# Antibody Fv variants against an HTH hxlR-type domain protein

An arginine on one helix of the target is the landmark of this site, met by loops from both VH and VL. The target is an HTH hxlR-type domain-containing protein from unclassified Theionarchaea. All structures and binding effects described here are computed, not measured.

Target sequence: MKIQEAFFKMLGSKAAVRILQYLGTEKRVKYRDLQQFVNTHTLNVRIKDLLNHGLIEHHLTREETRREWYELTEKGKKVVELLDKLIETVEY

Starting Fv: VH: QVQLVQSGAEVKKPGASVKVSCKASGYTFTGFYINWVRQAPGQGLEWMGDIEAENGETQYDKKFQGRVTMTRDTSISTAYMELSRLRSDDTAVYYCARSLSFGYLKLGAAVWGQGTTVTVSS VL: DIQMTQSPSFLSASVGDRVTITCRASQGIINDLAWYQQKPEKAPKRLIYAASRLSSGVPSRFSGSGSGTEFTLTISSLQPEDFATYYCQQVYGDTSTFGQGTKLEIK

This is the structural model for those sequences.
Amino acid sequence: MKIQEAFFKMLGSKAAVRILQYLGTEKRVKYRDLQQFVNTHTLNVRIKDLLNHGLIEHHLTREETRREWYELTEKGKKVVELLDKLIETVEY
Amino acid sequence: QVQLVQSGAEVKKPGASVKVSCKASGYTFTGFYINWVRQAPGQGLEWMGDIEAENGETQYDKKFQGRVTMTRDTSISTAYMELSRLRSDDTAVYYCARSLSFGYLKLGAAVWGQGTTVTVSS
Amino acid sequence: DIQMTQSPSFLSASVGDRVTITCRASQGIINDLAWYQQKPEKAPKRLIYAASRLSSGVPSRFSGSGSGTEFTLTISSLQPEDFATYYCQQVYGDTSTFGQGTKLEIK
Repeated sequence: MKIQEAFFKMLGSKAAVRILQYLGTEKRVKYRDLQQFVNTHTLNVRIKDLLNHGLIEHHLTREETRREWYELTEKGKKVVELLDKLIETVEY
Repeated sequence: QVQLVQSGAEVKKPGASVKVSCKASGYTFTGFYINWVRQAPGQGLEWMGDIEAENGETQYDKKFQGRVTMTRDTSISTAYMELSRLRSDDTAVYYCARSLSFGYLKLGAAVWGQGTTVTVSS
Repeated sequence: DIQMTQSPSFLSASVGDRVTITCRASQGIINDLAWYQQKPEKAPKRLIYAASRLSSGVPSRFSGSGSGTEFTLTISSLQPEDFATYYCQQVYGDTSTFGQGTKLEIK
């Protein structure tokens, strides 16, 4: 499968767009926050896909309490912006 | 440009039926859903149902089940909503509105018709 | 049936104020929620889709947040043209439901 085909297949998969758009709205997003969109198995697959395509990044700090969260990369922000424009084009 | 143009105002007596049309232009009609939403004077928006333009499949709000029929004619890119056994509390503005699913994401309706006033009075 | 409850039903505010309208679903709807603005004798205009995504042509002072059962529409700096009634709509199920509406009046 060509890289382009794998990317579009991933983007069209369950919850991928929902997760990206949620991250586009929120500054820092915890794993727990993403569980609302899809079951745990599917969520783990989607997070791995989004990480592998460089659209999101994982953050971890180890202070008194362990803190983990996800953010969009700069590439991820551009993809979300293009998704908004794609939706606009189809709707208008 | 994408447009939904509805038929003109109707005055009906209780017990009659009304059929409102919604003509689509500026896009491929069969790729979208047409929703019907009404609004009684001074009241909020009330979703009545929708129709998938491609296959004619419908979903109706329970309140209207048995009185509403939604159809479409793809050859003229037009959707129809017919409401039977009209009552005075069916007096409202009736809107058609186009909606789309994008992937697994439902978007609501971005494009609306101008509305059709239906008055039911003795 | 998924019930949508908006609060407040009426809201009065001054130009420049930050305004918040909330919408509660009777069951989880993920982020399948849209917000609409309606001015008198006009069709509704979609402001927000997917709970948080701004529709084309909508001013950036409008924003949406929330997921699951609790949702918020915020106007960061109220303008005179924002006098209108606002509706949320769940689009999660096979059928759809609007909230009862929030009428926003400008002082």

Binder residues carry the prefix VH or VL, and residues without a prefix belong to the target. Numbering is sequential along each chain and follows no antibody scheme.

At the start, that arginine, R18, lies between CDR-L1 and CDR-H3. CDR-H3, CDR-L2 and nearby framework residues also cover the target's C-terminal stretch, where acidic D84, E88 and E91 mix with L86, I87, V90 and Y92. Each mutant is compared with its parent, the best design up to that point.

1. Swapping in VH F102Q + VL I30R is predicted to leave the Fv a weaker binder. In the parent, VH F102 in CDR-H3 rests on L86 and I87, while VL I30 in CDR-L1 lies against R18 and F37. The mutant cannot be placed reliably on the target. Both mutations put polar groups where hydrophobic ones were packed, a plausible cost, but their effects cannot be separated.

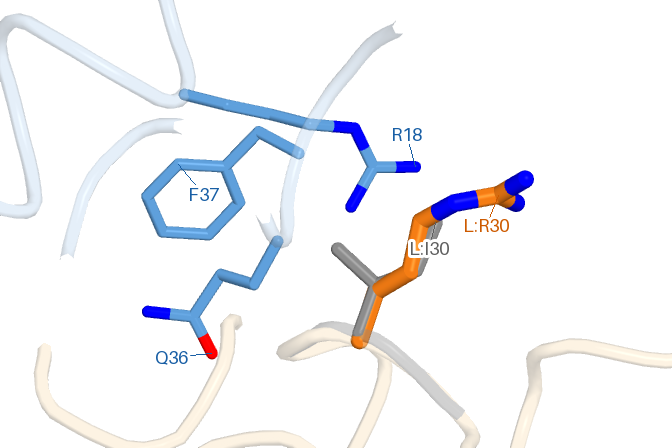
VL I30R laid onto the parent's pose near R18, Q36 and F37, with the old side chain gray, the new one orange and target residues blue. Here and below, any dashes link polar atoms that lie close in one sampled model; the discussion ignores those that don't recur across predictions.

2. Predicted affinity following VL R53E turns out far lower. The parent's CDR-L2 arginine leans on Q21 and forms a salt bridge with D84, whereas the mutant has no dependable binding pose. Reversing the charge would set one carboxylate against another, probably turning attraction into repulsion.

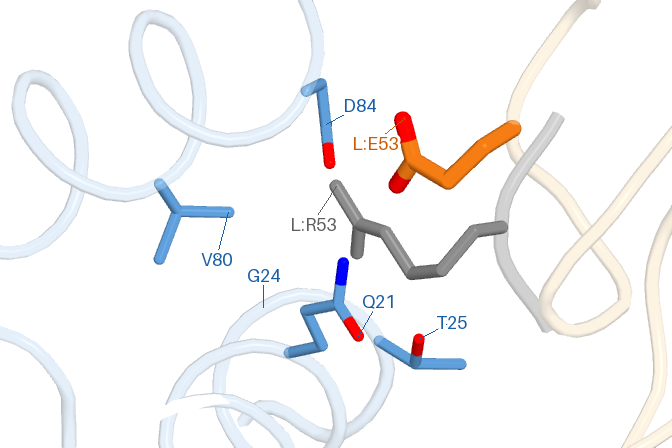
VL R53E with Q21, G24, T25, V80 and D84.

3. Relative to the parent, VH R98K hardly alters the modelled association. At the base of CDR-H3, lysine donates a hydrogen bond to the E91 backbone just as arginine does, so either basic side chain seems adequate. VH L105 loses its contact with R18 at no evident cost. The parent keeps its arginine.

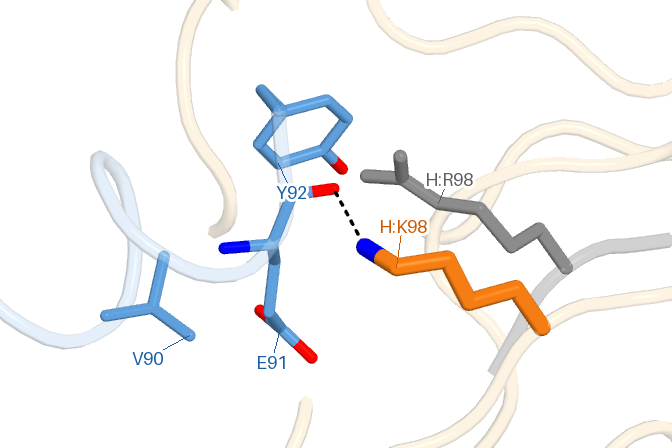
VH R98K beside V90, E91 and Y92.

4. VH Y104R + VL Y49F renders the Fv less potent at binding in the prediction. VH Y104 in CDR-H3 normally covers S13 and K14 and hydrogen-bonds to R18 through its own backbone, while framework residue VL Y49 touches I87. No trustworthy pose emerges for the mutant. An arginine near K14 and R18 may be repelled, though the hydroxyl removed from VL Y49 could also matter.

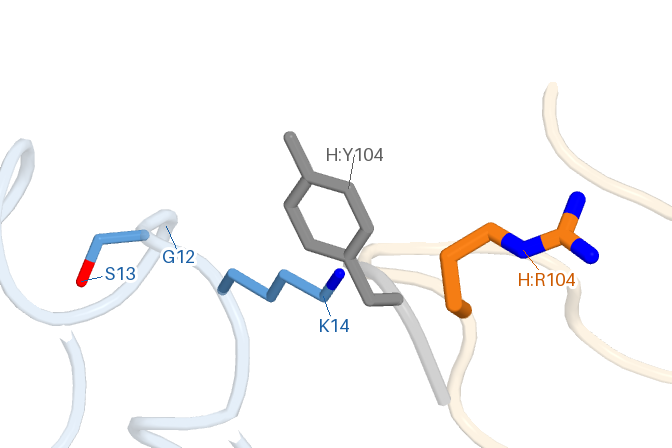
VH Y104R next to G12, S13 and K14.

5. Introduce VL S56R and the result is an improvement in predicted binding. This CDR-L2 serine touches E88 and Y92 and hydrogen-bonds to E88. Arginine keeps both neighbors and forms a salt bridge with E88, which plausibly suits this acidic stretch. Hydrogen bonds also appear from VH R98 to the V90 backbone and from VL R53 to T25. This mutant becomes the parent.

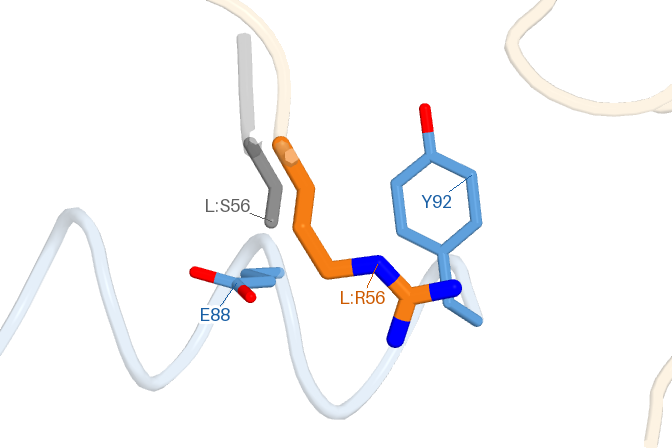
VL S56R with E88 and Y92.

6. VH L107V counts as a loss for modelled binding. The CDR-H3 leucine sits against E91, which the shorter valine only grazes, and VH L105 comes away from R18. Both side chains are hydrophobic, so reach and shape are the likelier difference.

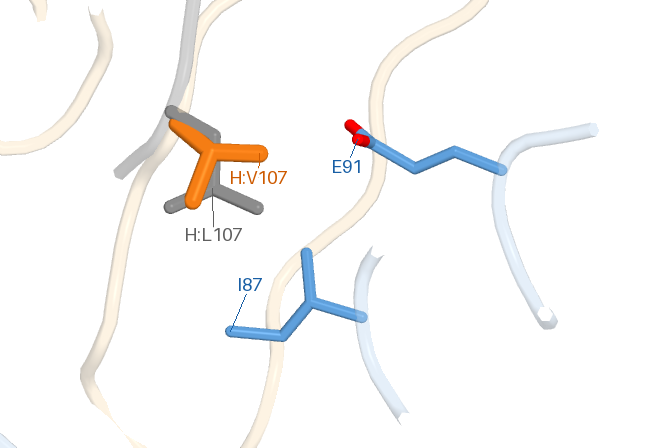
VH L107V near I87 and E91.

7. Swapping in VL N31D is expected to leave a much weaker binder. In the parent, this CDR-L1 asparagine hydrogen-bonds to R18 and contacts F37. Aspartate might look a natural partner for arginine, but VL D32 already supplies that salt bridge, and a second carboxylate may be costly to bury beside F37. This remains conjecture, since the mutant's placement is uncertain.

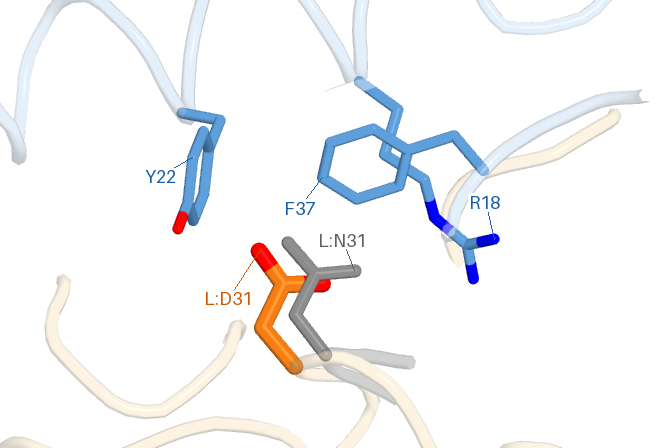
VL N31D among R18, Y22 and F37.

8. Computed affinity after VL S55W comes out lower. The CDR-L2 serine scarcely reaches Y92, while tryptophan spreads over E88, E91 and Y92, and VL I30 picks up Q36. However, VH A110 loses both E91 and Y92, and VH R98 loses its hydrogen bond to V90. The large ring appears to make its contacts at the expense of those from VH.

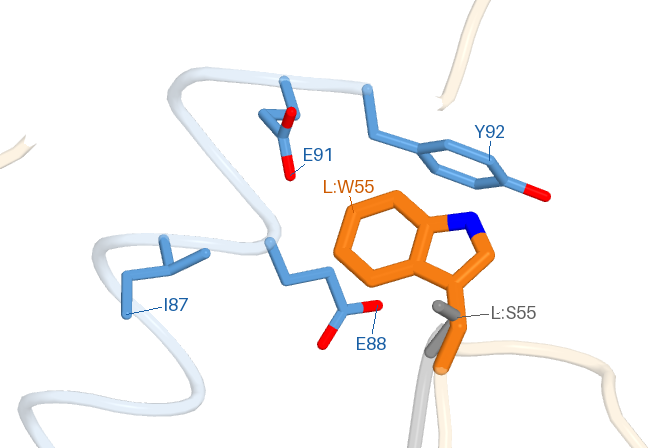
VL S55W with I87, E88, E91 and Y92.

9. Relative to the parent, VH G103F greatly strengthens the predicted association. The CDR-H3 glycine has no consistent contact with the target, whereas phenylalanine settles against G12 and V17. Covering this nonpolar patch with an aromatic ring probably explains the gain, which comes even though VL R56 loses its salt bridge to E88. The mutation is carried forward alongside VL S56R.

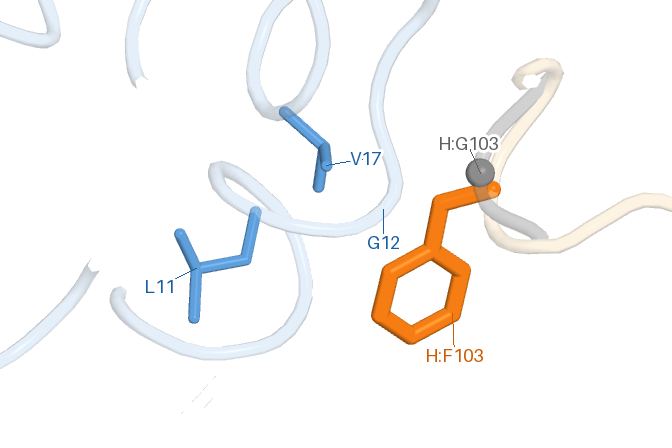
VH G103F beside L11, G12 and V17.

10. VH L107P is predicted to make the Fv a less potent binder. Like valine, proline keeps little of leucine's contact with E91. VH L105 and VL I30 both slip off R18, although VL I30 gains Q36 and VL R56 regains its salt bridge. Short reach is again a likely cause, and proline may also constrain the loop.

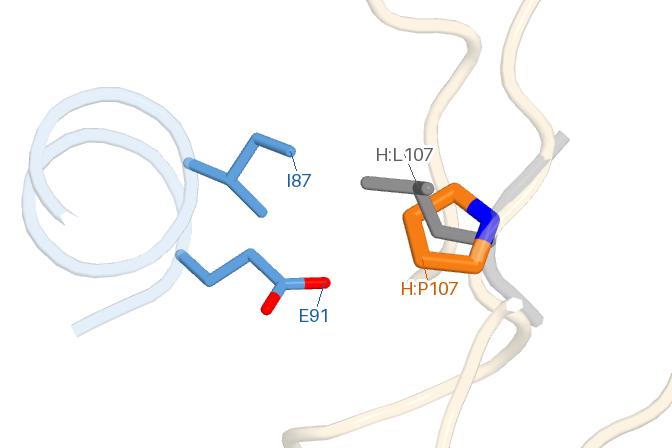
VH L107P with I87 and E91.

11. Introduce VH Y104G + VL R56S and computed binding declines. Glycine gives up the tyrosine's contacts with S13 and K14 and only brushes R18. The restored serine hydrogen-bonds to E88 but does not hold Y92. Nearby contacts shift too, with VL Y49 gaining a hydrogen bond to D84 and VH F102 leaving L86. Mutant 5 suggests that the reversion contributes, so the decline cannot be assigned to glycine alone.

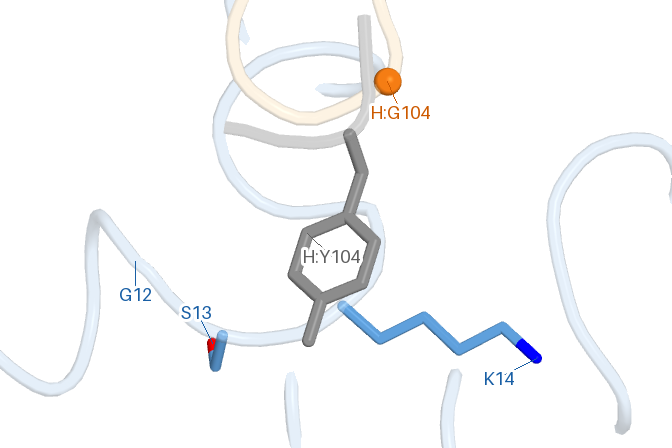
VH Y104G near G12, S13 and K14.

12. VL Y49W rates as a setback for predicted binding. Tryptophan keeps the framework tyrosine's contact with I87 and adds Q21. In CDR-H3, VH L100 trades E91 for V90 and VH F103 reaches L83. These contacts do not readily explain the loss, though the bulkier ring may disturb the neighboring loop.

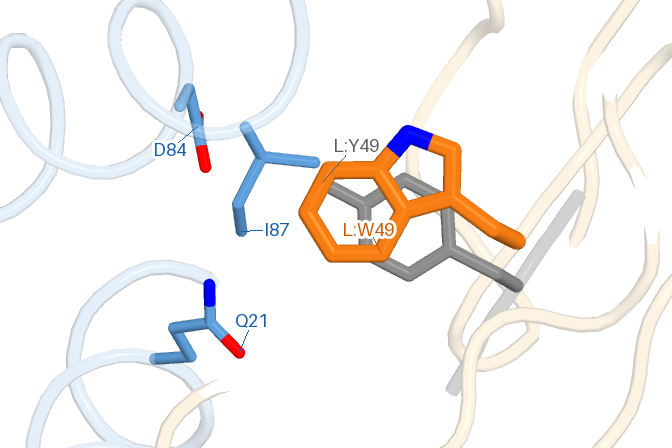
VL Y49W among Q21, D84 and I87.

13. Swapping in VH S101V + VL S52A is predicted to give a stronger binder. Neither serine nor valine at the CDR-H3 position makes lasting contact with the target. In CDR-L2, alanine stays against T25 without the serine's hydrogen bond, and elsewhere VL N31 gains contact with F37. Valine might steady its loop, but the contacts offer no clear explanation and neither mutation is tested alone. Both pass into the parent.

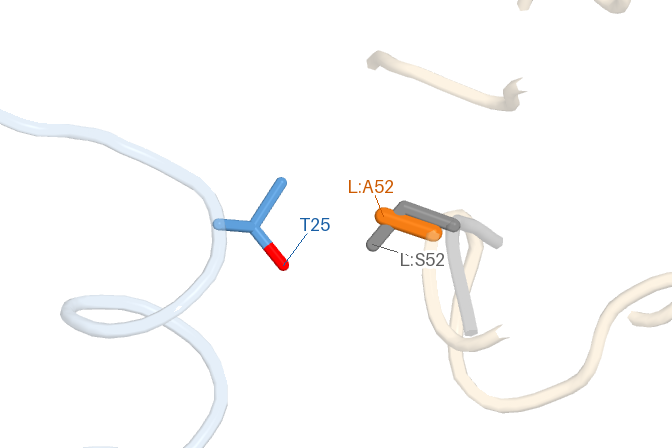
VL S52A next to T25.

14. Modelled affinity following VH L107D turns out far lower. Aspartate still touches E91, but now brings a negative charge close to it where leucine was neutral. VH R98, VH L100 and VH F102 lose contacts with V90, E91 and L86, respectively. Repulsion is the likely reason this costs more than valine or proline does.

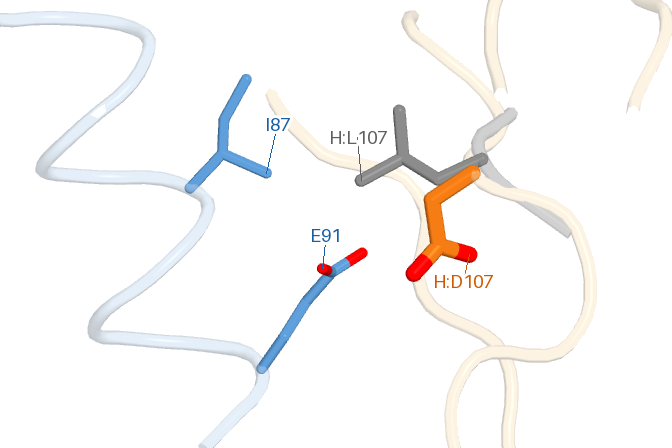
VH L107D beside I87 and E91.

15. Compared with the parent, VH F102W weakens the computed association. Tryptophan retains L86 and I87 and extends to V90. Meanwhile VH F103 leaves V17, VH L100 leaves E91, and the hydrogen bond from VH R98 to V90 disappears. The larger ring seems to fit only by unsettling the rest of CDR-H3.

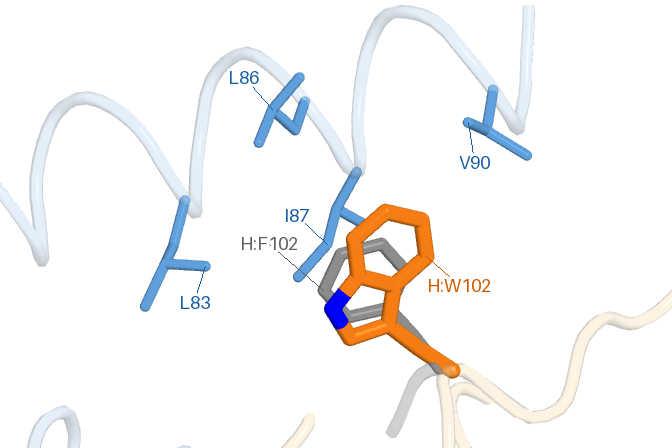
VH F102W with L83, L86, I87 and V90.

16. VH A110G renders the Fv about equally potent in predicted binding. The CDR-H3 alanine lies against E91 and Y92, while glycine instead hydrogen-bonds to Y92 through its backbone. That bond may offset the missing methyl group and the contacts that VH R98 loses with V90 and VH F102 with L86. Alanine stays in the parent.

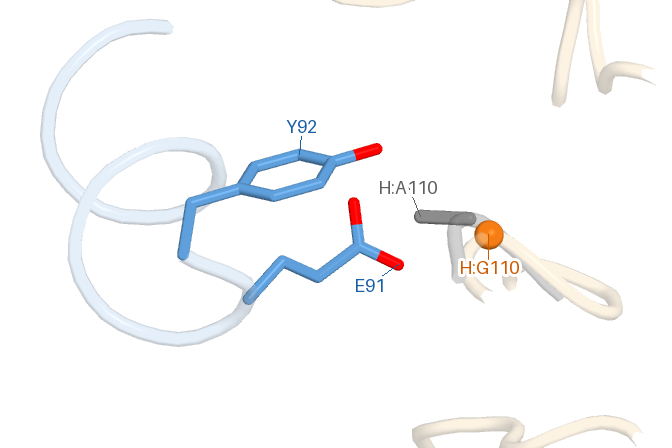
VH A110G near E91 and Y92.

17. Introduce VH F102L + VH Y104E and what follows is a drop in expected binding. Leucine holds I87 but not L86, which VH F103 now touches. Glutamate gives up S13 while forming a salt bridge with K14 and a hydrogen bond to the A15 backbone. Packing is also lost between VL N31 and R18 and between VL R53 and Q21. The new polar bonds apparently fail to make up for two aromatic rings, though either mutation could dominate.

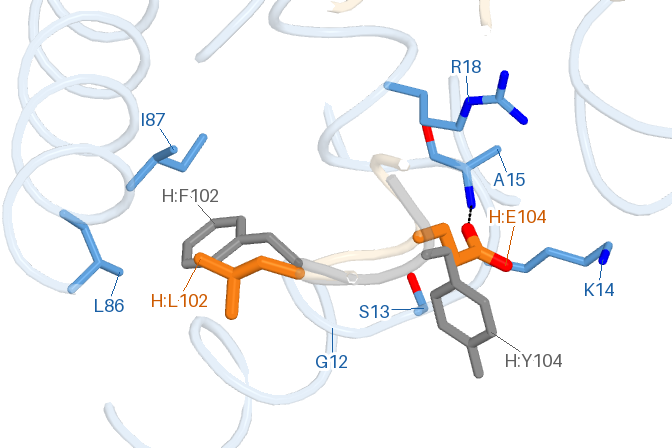
VH F102L + VH Y104E with S13, K14, A15, R18, L86 and I87.

18. VH L107R ranks as a loss for computed binding. Arginine replaces leucine's packing against E91 with a salt bridge and also reaches I87. However, VL Y49 loses I87, VH V111 loses Y92, and VL N31 no longer packs against R18. Complementary charge seems insufficient here, and the substitutions at this position together suggest a preference for leucine's size and nonpolar shape.

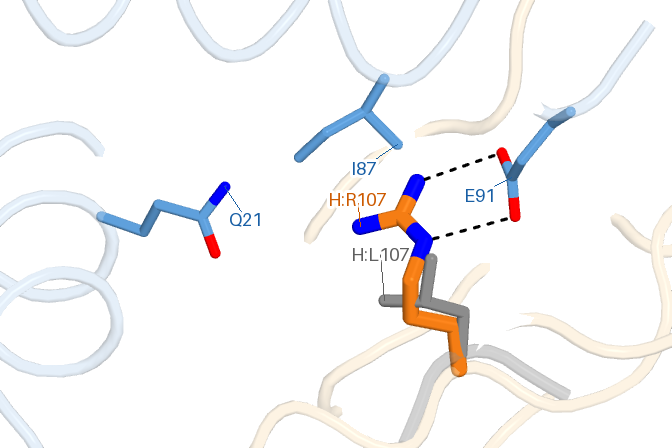
VH L107R among Q21, I87 and E91.

The best design overall is mutant 13, which carries VH S101V + VH G103F + VL S52A + VL S56R. It is predicted to bind far better than the starting Fv, and its interface is modelled with confidence.

Final Fv: VH: QVQLVQSGAEVKKPGASVKVSCKASGYTFTGFYINWVRQAPGQGLEWMGDIEAENGETQYDKKFQGRVTMTRDTSISTAYMELSRLRSDDTAVYYCARSLVFFYLKLGAAVWGQGTTVTVSS VL: DIQMTQSPSFLSASVGDRVTITCRASQGIINDLAWYQQKPEKAPKRLIYAAARLSRGVPSRFSGSGSGTEFTLTISSLQPEDFATYYCQQVYGDTSTFGQGTKLEIK

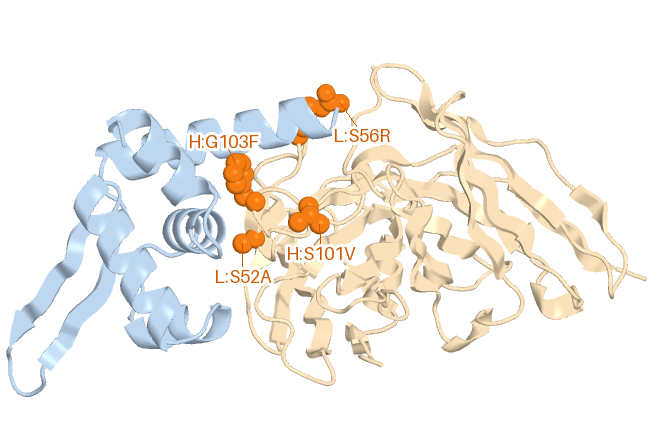
The whole final complex, with the target pale blue, the binder pale orange and side chains that differ from the start as orange spheres.

The predictions favor a hydrophobic CDR-H3 spanning both ends of the target's sequence. VH F103 on L11, G12 and V17 gives the clearest gain. Phenylalanine is preferred to tryptophan at VH 102, against L86 and I87, and leucine beats every alternative tried at VH 107, beside E91. Tyrosine appears to suit VH 104, although that evidence comes only from double mutants. The pairing of VH V101 with VL A52 also helps, while VH 98 accepts arginine or lysine and VH 110 alanine or glycine.

Around this core, the predictions favor arginines at VL 53 and VL 56, facing D84 and E88, and a neutral VL N31 next to the salt bridge between VL D32 and R18. They most strongly disfavor acidic side chains at VL 31, VL 53 and VH 107. They also disfavor tryptophan at VL 49, VL 55 and VH 102, where each added contact comes with the loss of existing ones in CDR-H3.